Designing a minibinder against a bacterial DZANK-type domain

A tyrosine on a loop, with an arginine just beyond it, is the landmark of this site on a bacterial DZANK-type domain-containing protein. Its ring offers a flat face for packing and a hydroxyl for hydrogen bonding. All structures and binding effects described here come from computation, not from laboratory tests.

Target sequence: MNHMKRYALCPVCNFFVPAESEEQFCPICGAKLIRECLHCGKPITNPYDRFCPFCGEPYRKKHSRGKSKGKNL

Starting binder, 81 residues: SLNMQLAKLEKTLEILKRIYNELKKRGEESEQSDNQVEMAEDNIRKAKTLMPKGKAKVIATITIILTDLITSLIKKIKALQ

The binder presents its second and third helices to the target. From helix 2, Glu31 and Glu38 form salt bridges with target Arg50, while Asp42 and Asn43 hydrogen bond to target Asn14. From helix 3, Ile65 and Leu69 rest on target Phe16, and Leu69 also meets the landmark, Tyr48. Each mutant is built on, and compared with, the best design so far, called the working design.

1. Owing to lysine in place of Leu69, the complex is predicted to weaken greatly. The binder's leucine lies against target Phe16 and Tyr48, whereas the mutant has no reliable pose. A charge probably sits poorly between these aromatic rings, and the leucine stays.

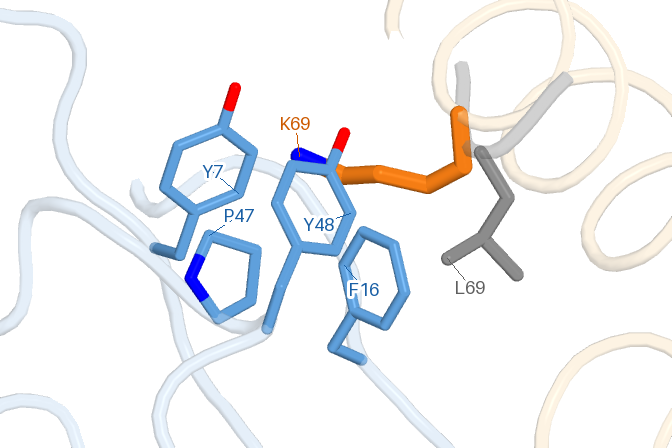
Lysine in place of Leu69, laid onto the earlier pose near target Phe16 and Tyr48, with the old side chain gray, the new one orange and target residues blue. The close-ups each come from a single predicted structure, whose polar contacts are dashed; the text goes by what most predictions agree on, which may be fewer bonds.

2. Carrying threonine in place of Ser33 and leucine in place of Asn43, the modelled complex appears far more stable than that of the working design. Binder position 33 has no lasting contact either way. Position 43 trades a hydrogen bond to the backbone of target Asn14 for packing against that residue. Elsewhere, binder Gln32 gains a hydrogen bond to target Asp49 and binder Met39 reaches Tyr48, while binder Asp68 loses its hydrogen bond to that tyrosine. Neither substitution can be credited alone, and both are carried forward.

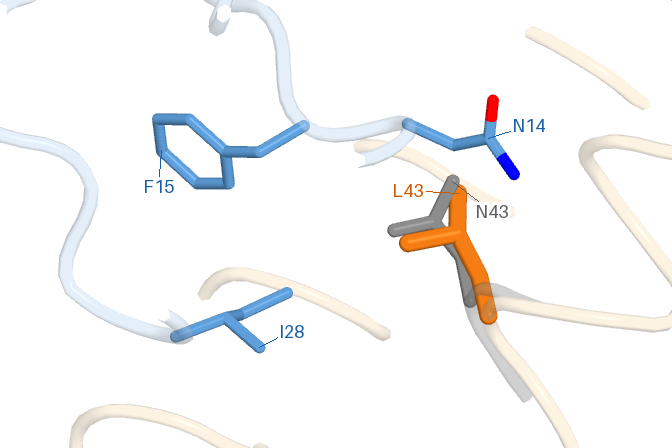
Leucine in place of Asn43, with target Asn14, Phe15 and Ile28.

3. Against the working design, the mutant with serine in place of Glu31 and tyrosine in place of Asp42 loses heavily on predicted affinity. The binder's glutamate pairs with target Arg50 and touches Phe51, and its aspartate hydrogen bonds to target Asn14. No dependable pose emerges without them. Serine cannot form the salt bridge and tyrosine may crowd the asparagine, but either could be responsible.

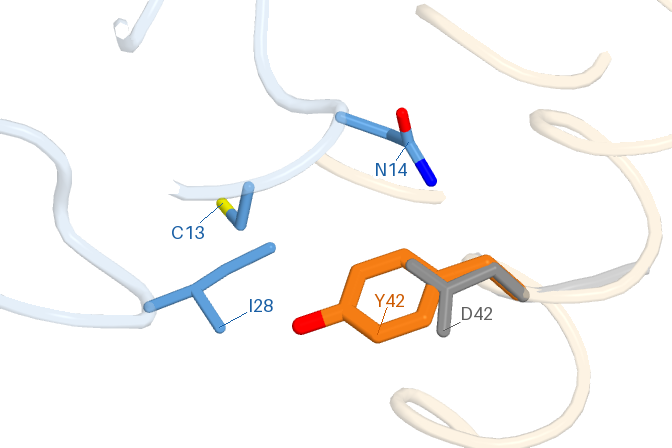
Tyrosine in place of Asp42, laid onto the earlier pose near target Cys13, Asn14 and Ile28.

4. Putting methionine in place of both Leu43 and Lys46 shifts predicted binding very unfavorably. In the working design these binder residues lie against target Asn14 and Ile28, respectively, but the mutant cannot be placed with confidence. Methionine could in principle supply similar packing, so the old contacts do not explain the loss.

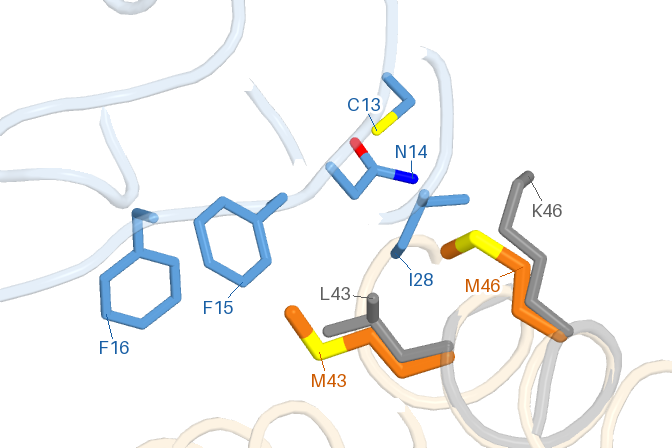
Methionines in place of Leu43 and Lys46, laid onto the earlier pose near target Asn14, Phe15 and Ile28.

5. With glutamine in place of Glu31 and proline in place of Leu69, the complex is predicted to hold about as well as before. The binder's glutamine only grazes target Arg50, and its proline still meets Tyr48, while binder Asp68 gains a salt bridge to target Lys5. The charge at position 31 therefore looks dispensable in this combination. Proline usually strains a helix, so its tolerance deserves caution. Neither substitution is kept.

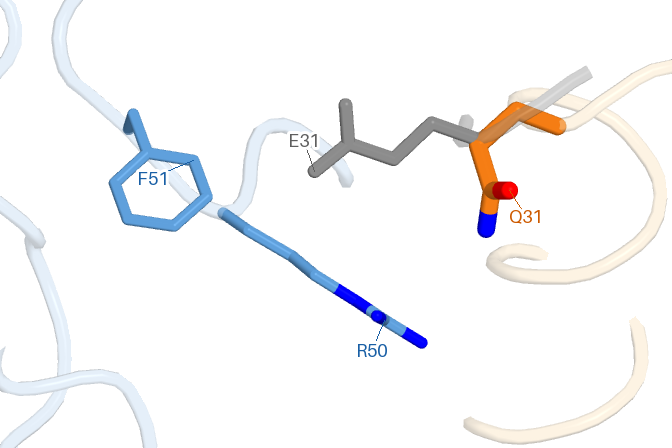
Glutamine in place of Glu31, with target Arg50 and Phe51.

6. Carrying methionine in place of Glu28 and aspartate in place of Ser72, the modelled complex appears more stable than that of the working design. Binder position 28, in a loop, makes no persistent contact before or after, and position 72 lies against target Tyr48 in both forms. The contacts leave this gain unexplained. Both substitutions join the working design.

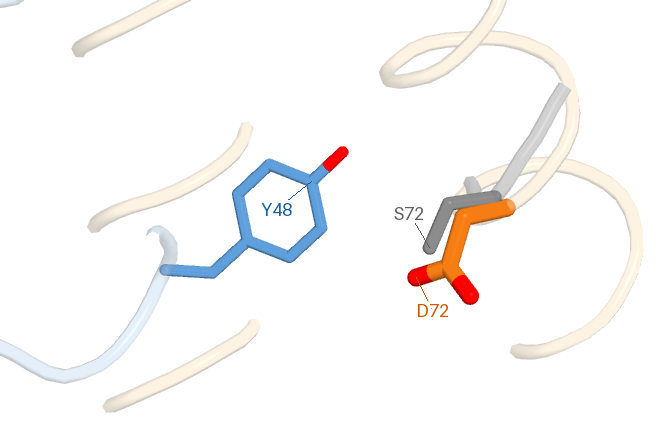
Aspartate in place of Ser72, with target Tyr48.

7. Against the working design, the mutant with phenylalanine in place of Met39 and leucine in place of Ile62 falls far behind on predicted affinity. The binder's methionine spans target Asn14, Phe16 and Tyr48, whereas the new ring gives up Phe16 and reaches Arg60. Binder Leu62 adds target Phe15 to its contact with Ile28, but binder Gln32 loses hold of target Tyr48 and Asp49. A rigid ring may fit this recess less well than a flexible chain, although the leucine could share the blame.

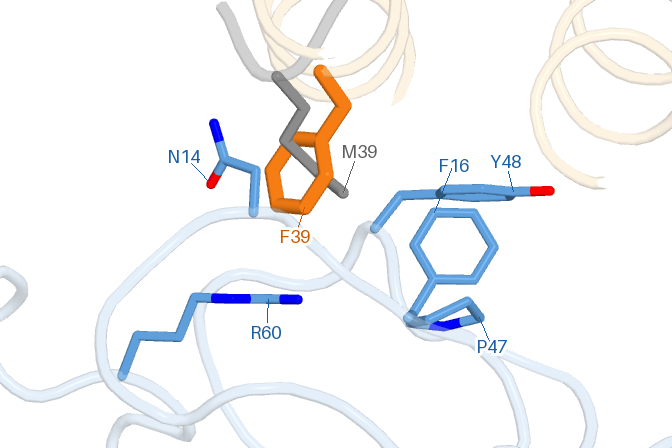
Phenylalanine in place of Met39, with target Asn14, Phe16, Tyr48 and Arg60.

8. Phenylalanine in place of Leu43, when introduced into the working design, leaves predicted binding about where it was. The binder's ring keeps the contact with target Asn14 and extends to Phe15. There seems to be room for a larger side chain, but an extra contact need not bring a benefit. Leucine stays.

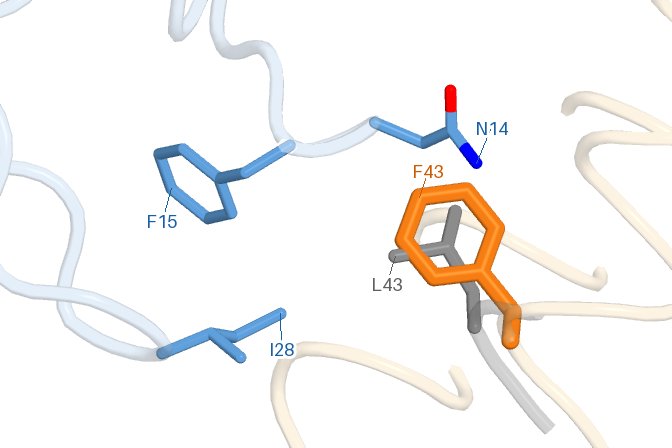
Phenylalanine in place of Leu43, with target Asn14, Phe15 and Ile28.

9. With lysine in place of Ala7 and arginine in place of Gln32, the complex is expected to remain about as strong. Binder position 7, on helix 1, has no regular contact in either form. The arginine keeps the packing on target Tyr48, adds Asn46, and turns the hydrogen bond with Asp49 into a salt bridge. Water competes for charged groups, which may explain why this yields so little. The working design is unchanged.

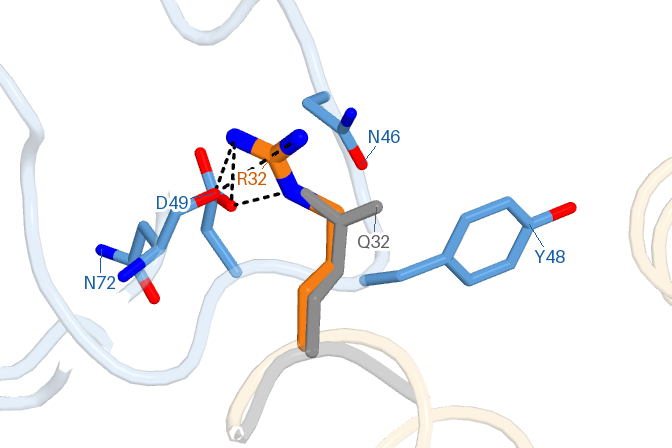
Arginine in place of Gln32, with target Asn46, Tyr48 and Asp49.

10. Carrying glutamine in place of Gly54, the modelled complex appears more stable than that of the working design. Glycine offers no lasting contact, whereas the binder's glutamine lies against target Pro27. Nearby, binder Lys57 gains a salt bridge to target Glu23. Farther off, binder Gln32 switches its hydrogen bond from target Asp49 to Asn46, and binder Ile62 leaves target Ile28. This single substitution earns the credit, plausibly by extending the interface and steadying helix 3, since glycine favors helices poorly. It is carried forward.

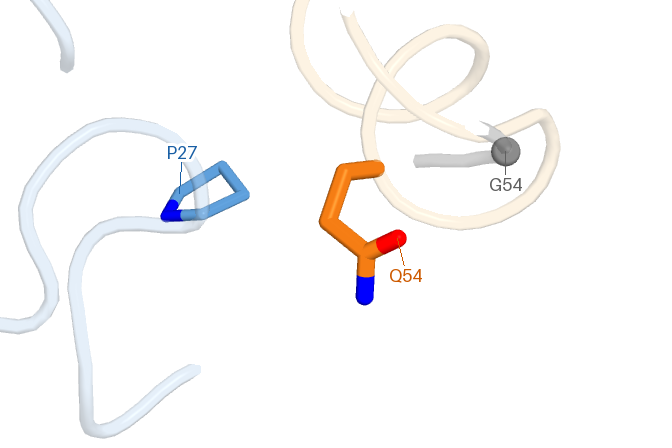
Glutamine in place of Gly54, with target Pro27 and the old binder laid onto the new pose.

11. Against the working design, the mutant with phenylalanine in place of Leu43 and methionine in place of Gln54 loses on predicted affinity. The binder's ring again covers target Asn14 and Phe15, but its methionine only brushes Pro27 and Ile28. The pose moves, and binder Lys57 parts from target Glu23 and Pro27. Since the phenylalanine alone is neutral in mutant 8, suspicion falls on the methionine, though the background differs.

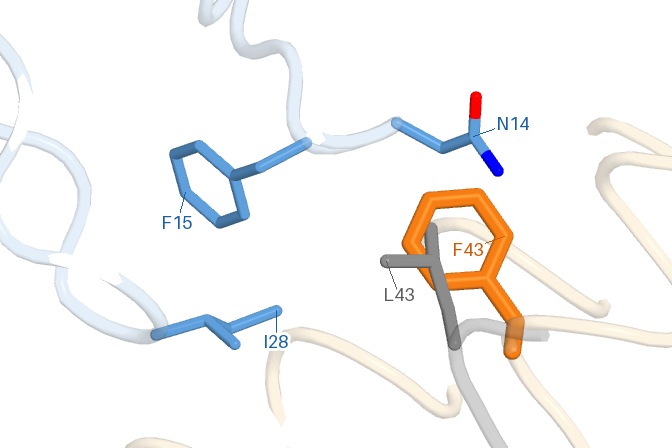
Phenylalanine in place of Leu43, with target Asn14, Phe15 and Ile28.

12. Phenylalanine in place of Leu43 and aspartate in place of Val58, when put into the working design, shift predicted binding sharply for the worse. The binder's ring makes the same contacts as in mutant 11. Its valine rests on target Phe15 and Ile28, whereas the aspartate hardly reaches Pro27. The binder settles differently, losing the packing of its Gln54 and the salt bridge of its Lys57. A carboxylate facing a nonpolar patch is the likelier cause, because shedding its water costs energy.

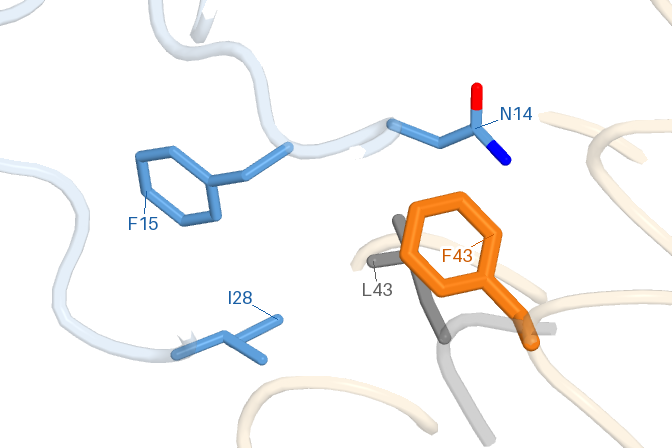
Phenylalanine in place of Leu43, shown beside target Asn14, Phe15 and Ile28.

13. Owing to leucine in place of Gln54 and isoleucine in place of Thr61, the complex is predicted to weaken greatly. The binder's leucine loses target Pro27. Its threonine packs against target Phe15 and Phe16 and hydrogen bonds to the Phe16 backbone, while isoleucine retains only the Phe15 contact. Binder Met39 also leaves Phe16. Without a hydroxyl, isoleucine may leave a backbone group on the target's strand unpartnered, but the two substitutions cannot be separated.

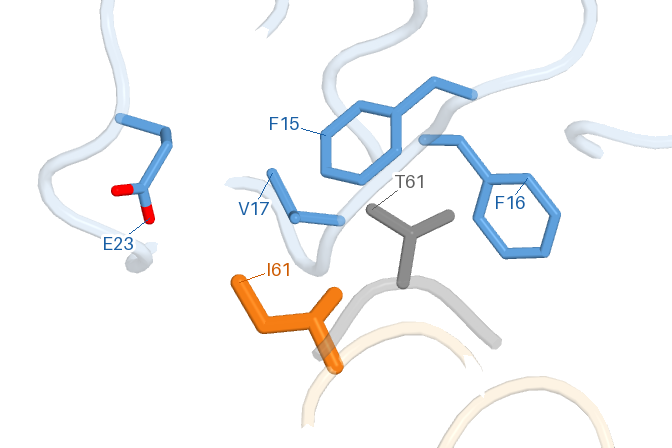
Isoleucine in place of Thr61, with target Phe15, Phe16, Val17 and Glu23 and the old binder laid onto the new pose.

14. Carrying asparagine in place of Gln32 and methionine in place of Gln36, the modelled complex appears about as stable as that of the working design. The binder's shorter amide still hydrogen bonds to target Asn46 but no longer reaches Tyr48. Methionine packs against that tyrosine as the glutamine does, suggesting that this contact needs no amide. Neither substitution is adopted.

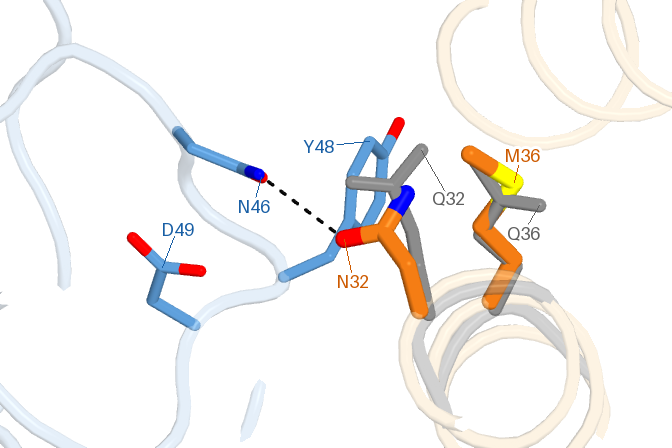
Asparagine in place of Gln32 and methionine in place of Gln36, with target Asn46, Tyr48 and Asp49.

15. Against the working design, the mutant with aspartate in place of Glu38 and valine in place of Asp68 roughly ties on predicted affinity. The binder's shorter acid still forms the salt bridge with target Arg50. Valine keeps the packing on target Tyr48 but cannot make the hydrogen bond that Asp68 has regained in the working design. That bond appears optional, and the working design stands.

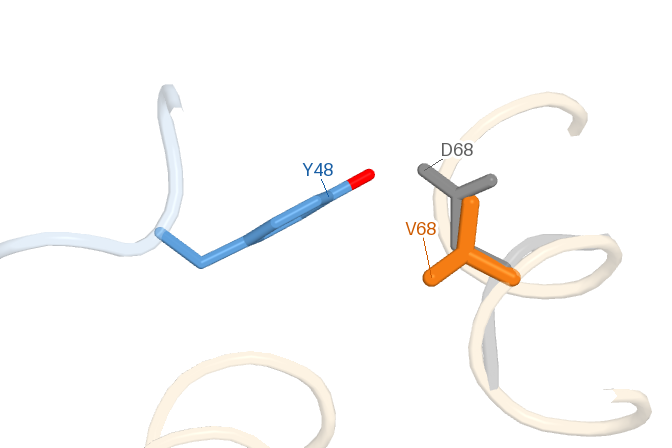
Valine in place of Asp68, with target Tyr48.

16. Arginine in place of Gln36 and tyrosine in place of Val58, when added to the working design, shift predicted binding unfavorably. The binder's arginine preserves the packing on target Tyr48, and its tyrosine adds Pro27 to the valine's contacts with Phe15 and Ile28. Lost contacts thus offer no explanation. The ring may be too bulky, or the arginine may be repelled by target Arg50.

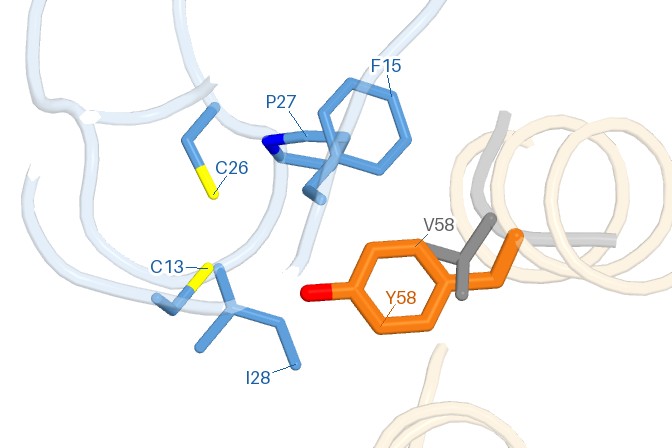
Tyrosine in place of Val58, with target Phe15, Pro27 and Ile28.

17. With asparagine in place of Leu43 and tyrosine in place of Gln54, the complex is predicted to stay about as strong. The binder's asparagine restores the original hydrogen bond to the backbone of target Asn14. Its tyrosine takes over the packing on target Pro27, a common pairing of rings. Unless the two effects cancel, leucine is not essential at position 43, a further reason not to credit it alone for mutant 2. Neither substitution is retained.

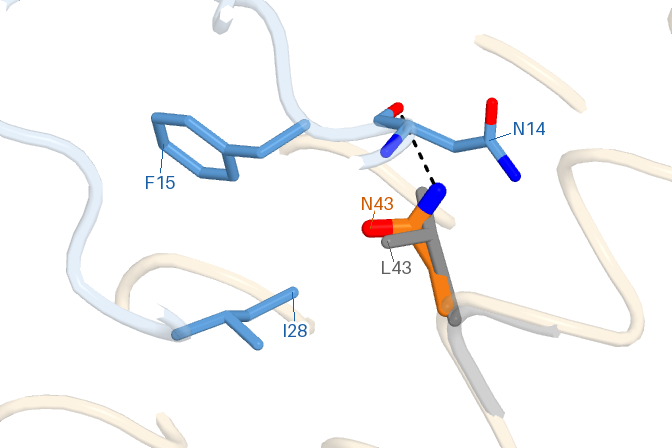
Asparagine in place of Leu43, with target Asn14, Phe15 and Ile28.

18. Carrying glutamine in place of Glu38 and alanine in place of Leu50, the modelled complex appears about as stable as that of the working design. The binder's salt bridge to target Arg50 becomes a hydrogen bond, so a neutral polar partner seems sufficient. Alanine gives up the leucine's faint contact with target Pro27 and Ile28, and binder Val58 slips off target Phe15, at no evident net cost. The working design is unchanged.

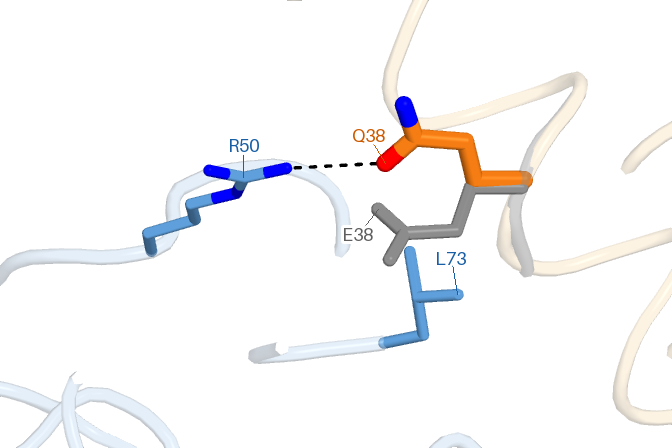
Glutamine in place of Glu38, with target Arg50 and Leu73.

The best design overall is mutant 10. It has methionine in place of Glu28, threonine in place of Ser33, leucine in place of Asn43, glutamine in place of Gly54 and aspartate in place of Ser72. Its predicted binding is far better than that of the starting binder, and its interface is modelled with confidence.

Final sequence: SLNMQLAKLEKTLEILKRIYNELKKRGMESEQTDNQVEMAEDLIRKAKTLMPKQKAKVIATITIILTDLITDLIKKIKALQ

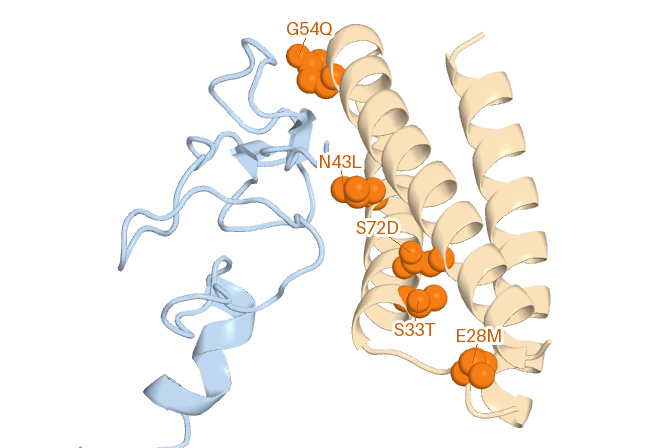
The final complex, with the target pale blue, the binder pale orange and the side chains that differ from the start as orange spheres.

The predictions favor a binder that covers the target's aromatic residues while satisfying the polar groups beside them. Binder Met39, Ile64 and Ile65 supply nonpolar packing on target Phe16, with Met39 and Ile65 also reaching Tyr48. A compact nonpolar residue at binder position 58 suits target Phe15 and Ile28. Binder Thr61 and Asp42 provide hydrogen bonds to the target's Phe16 backbone and Asn14, respectively, and binder Lys46 rests on Ile28. The best isolated evidence of a gain supports glutamine at binder position 54, against target Pro27, accompanied by the salt bridge from binder Lys57 to target Glu23.

Toward the target's Tyr48 and Arg50 loop, the predictions allow more freedom. Binder Asn35 hydrogen bonds to both residues, though it is never varied. Position 38 accepts an acid or an amide, and positions 32, 36 and 68 tolerate alternatives, as does position 43 beside target Asn14.

The clearest thing to avoid is lysine at binder position 69. On evidence from paired substitutions, the predictions also disfavor aspartate or tyrosine at 58, aromatic rings at 39 or 42, methionine at 46, methionine or leucine at 54, and removal of the hydroxyl at 61.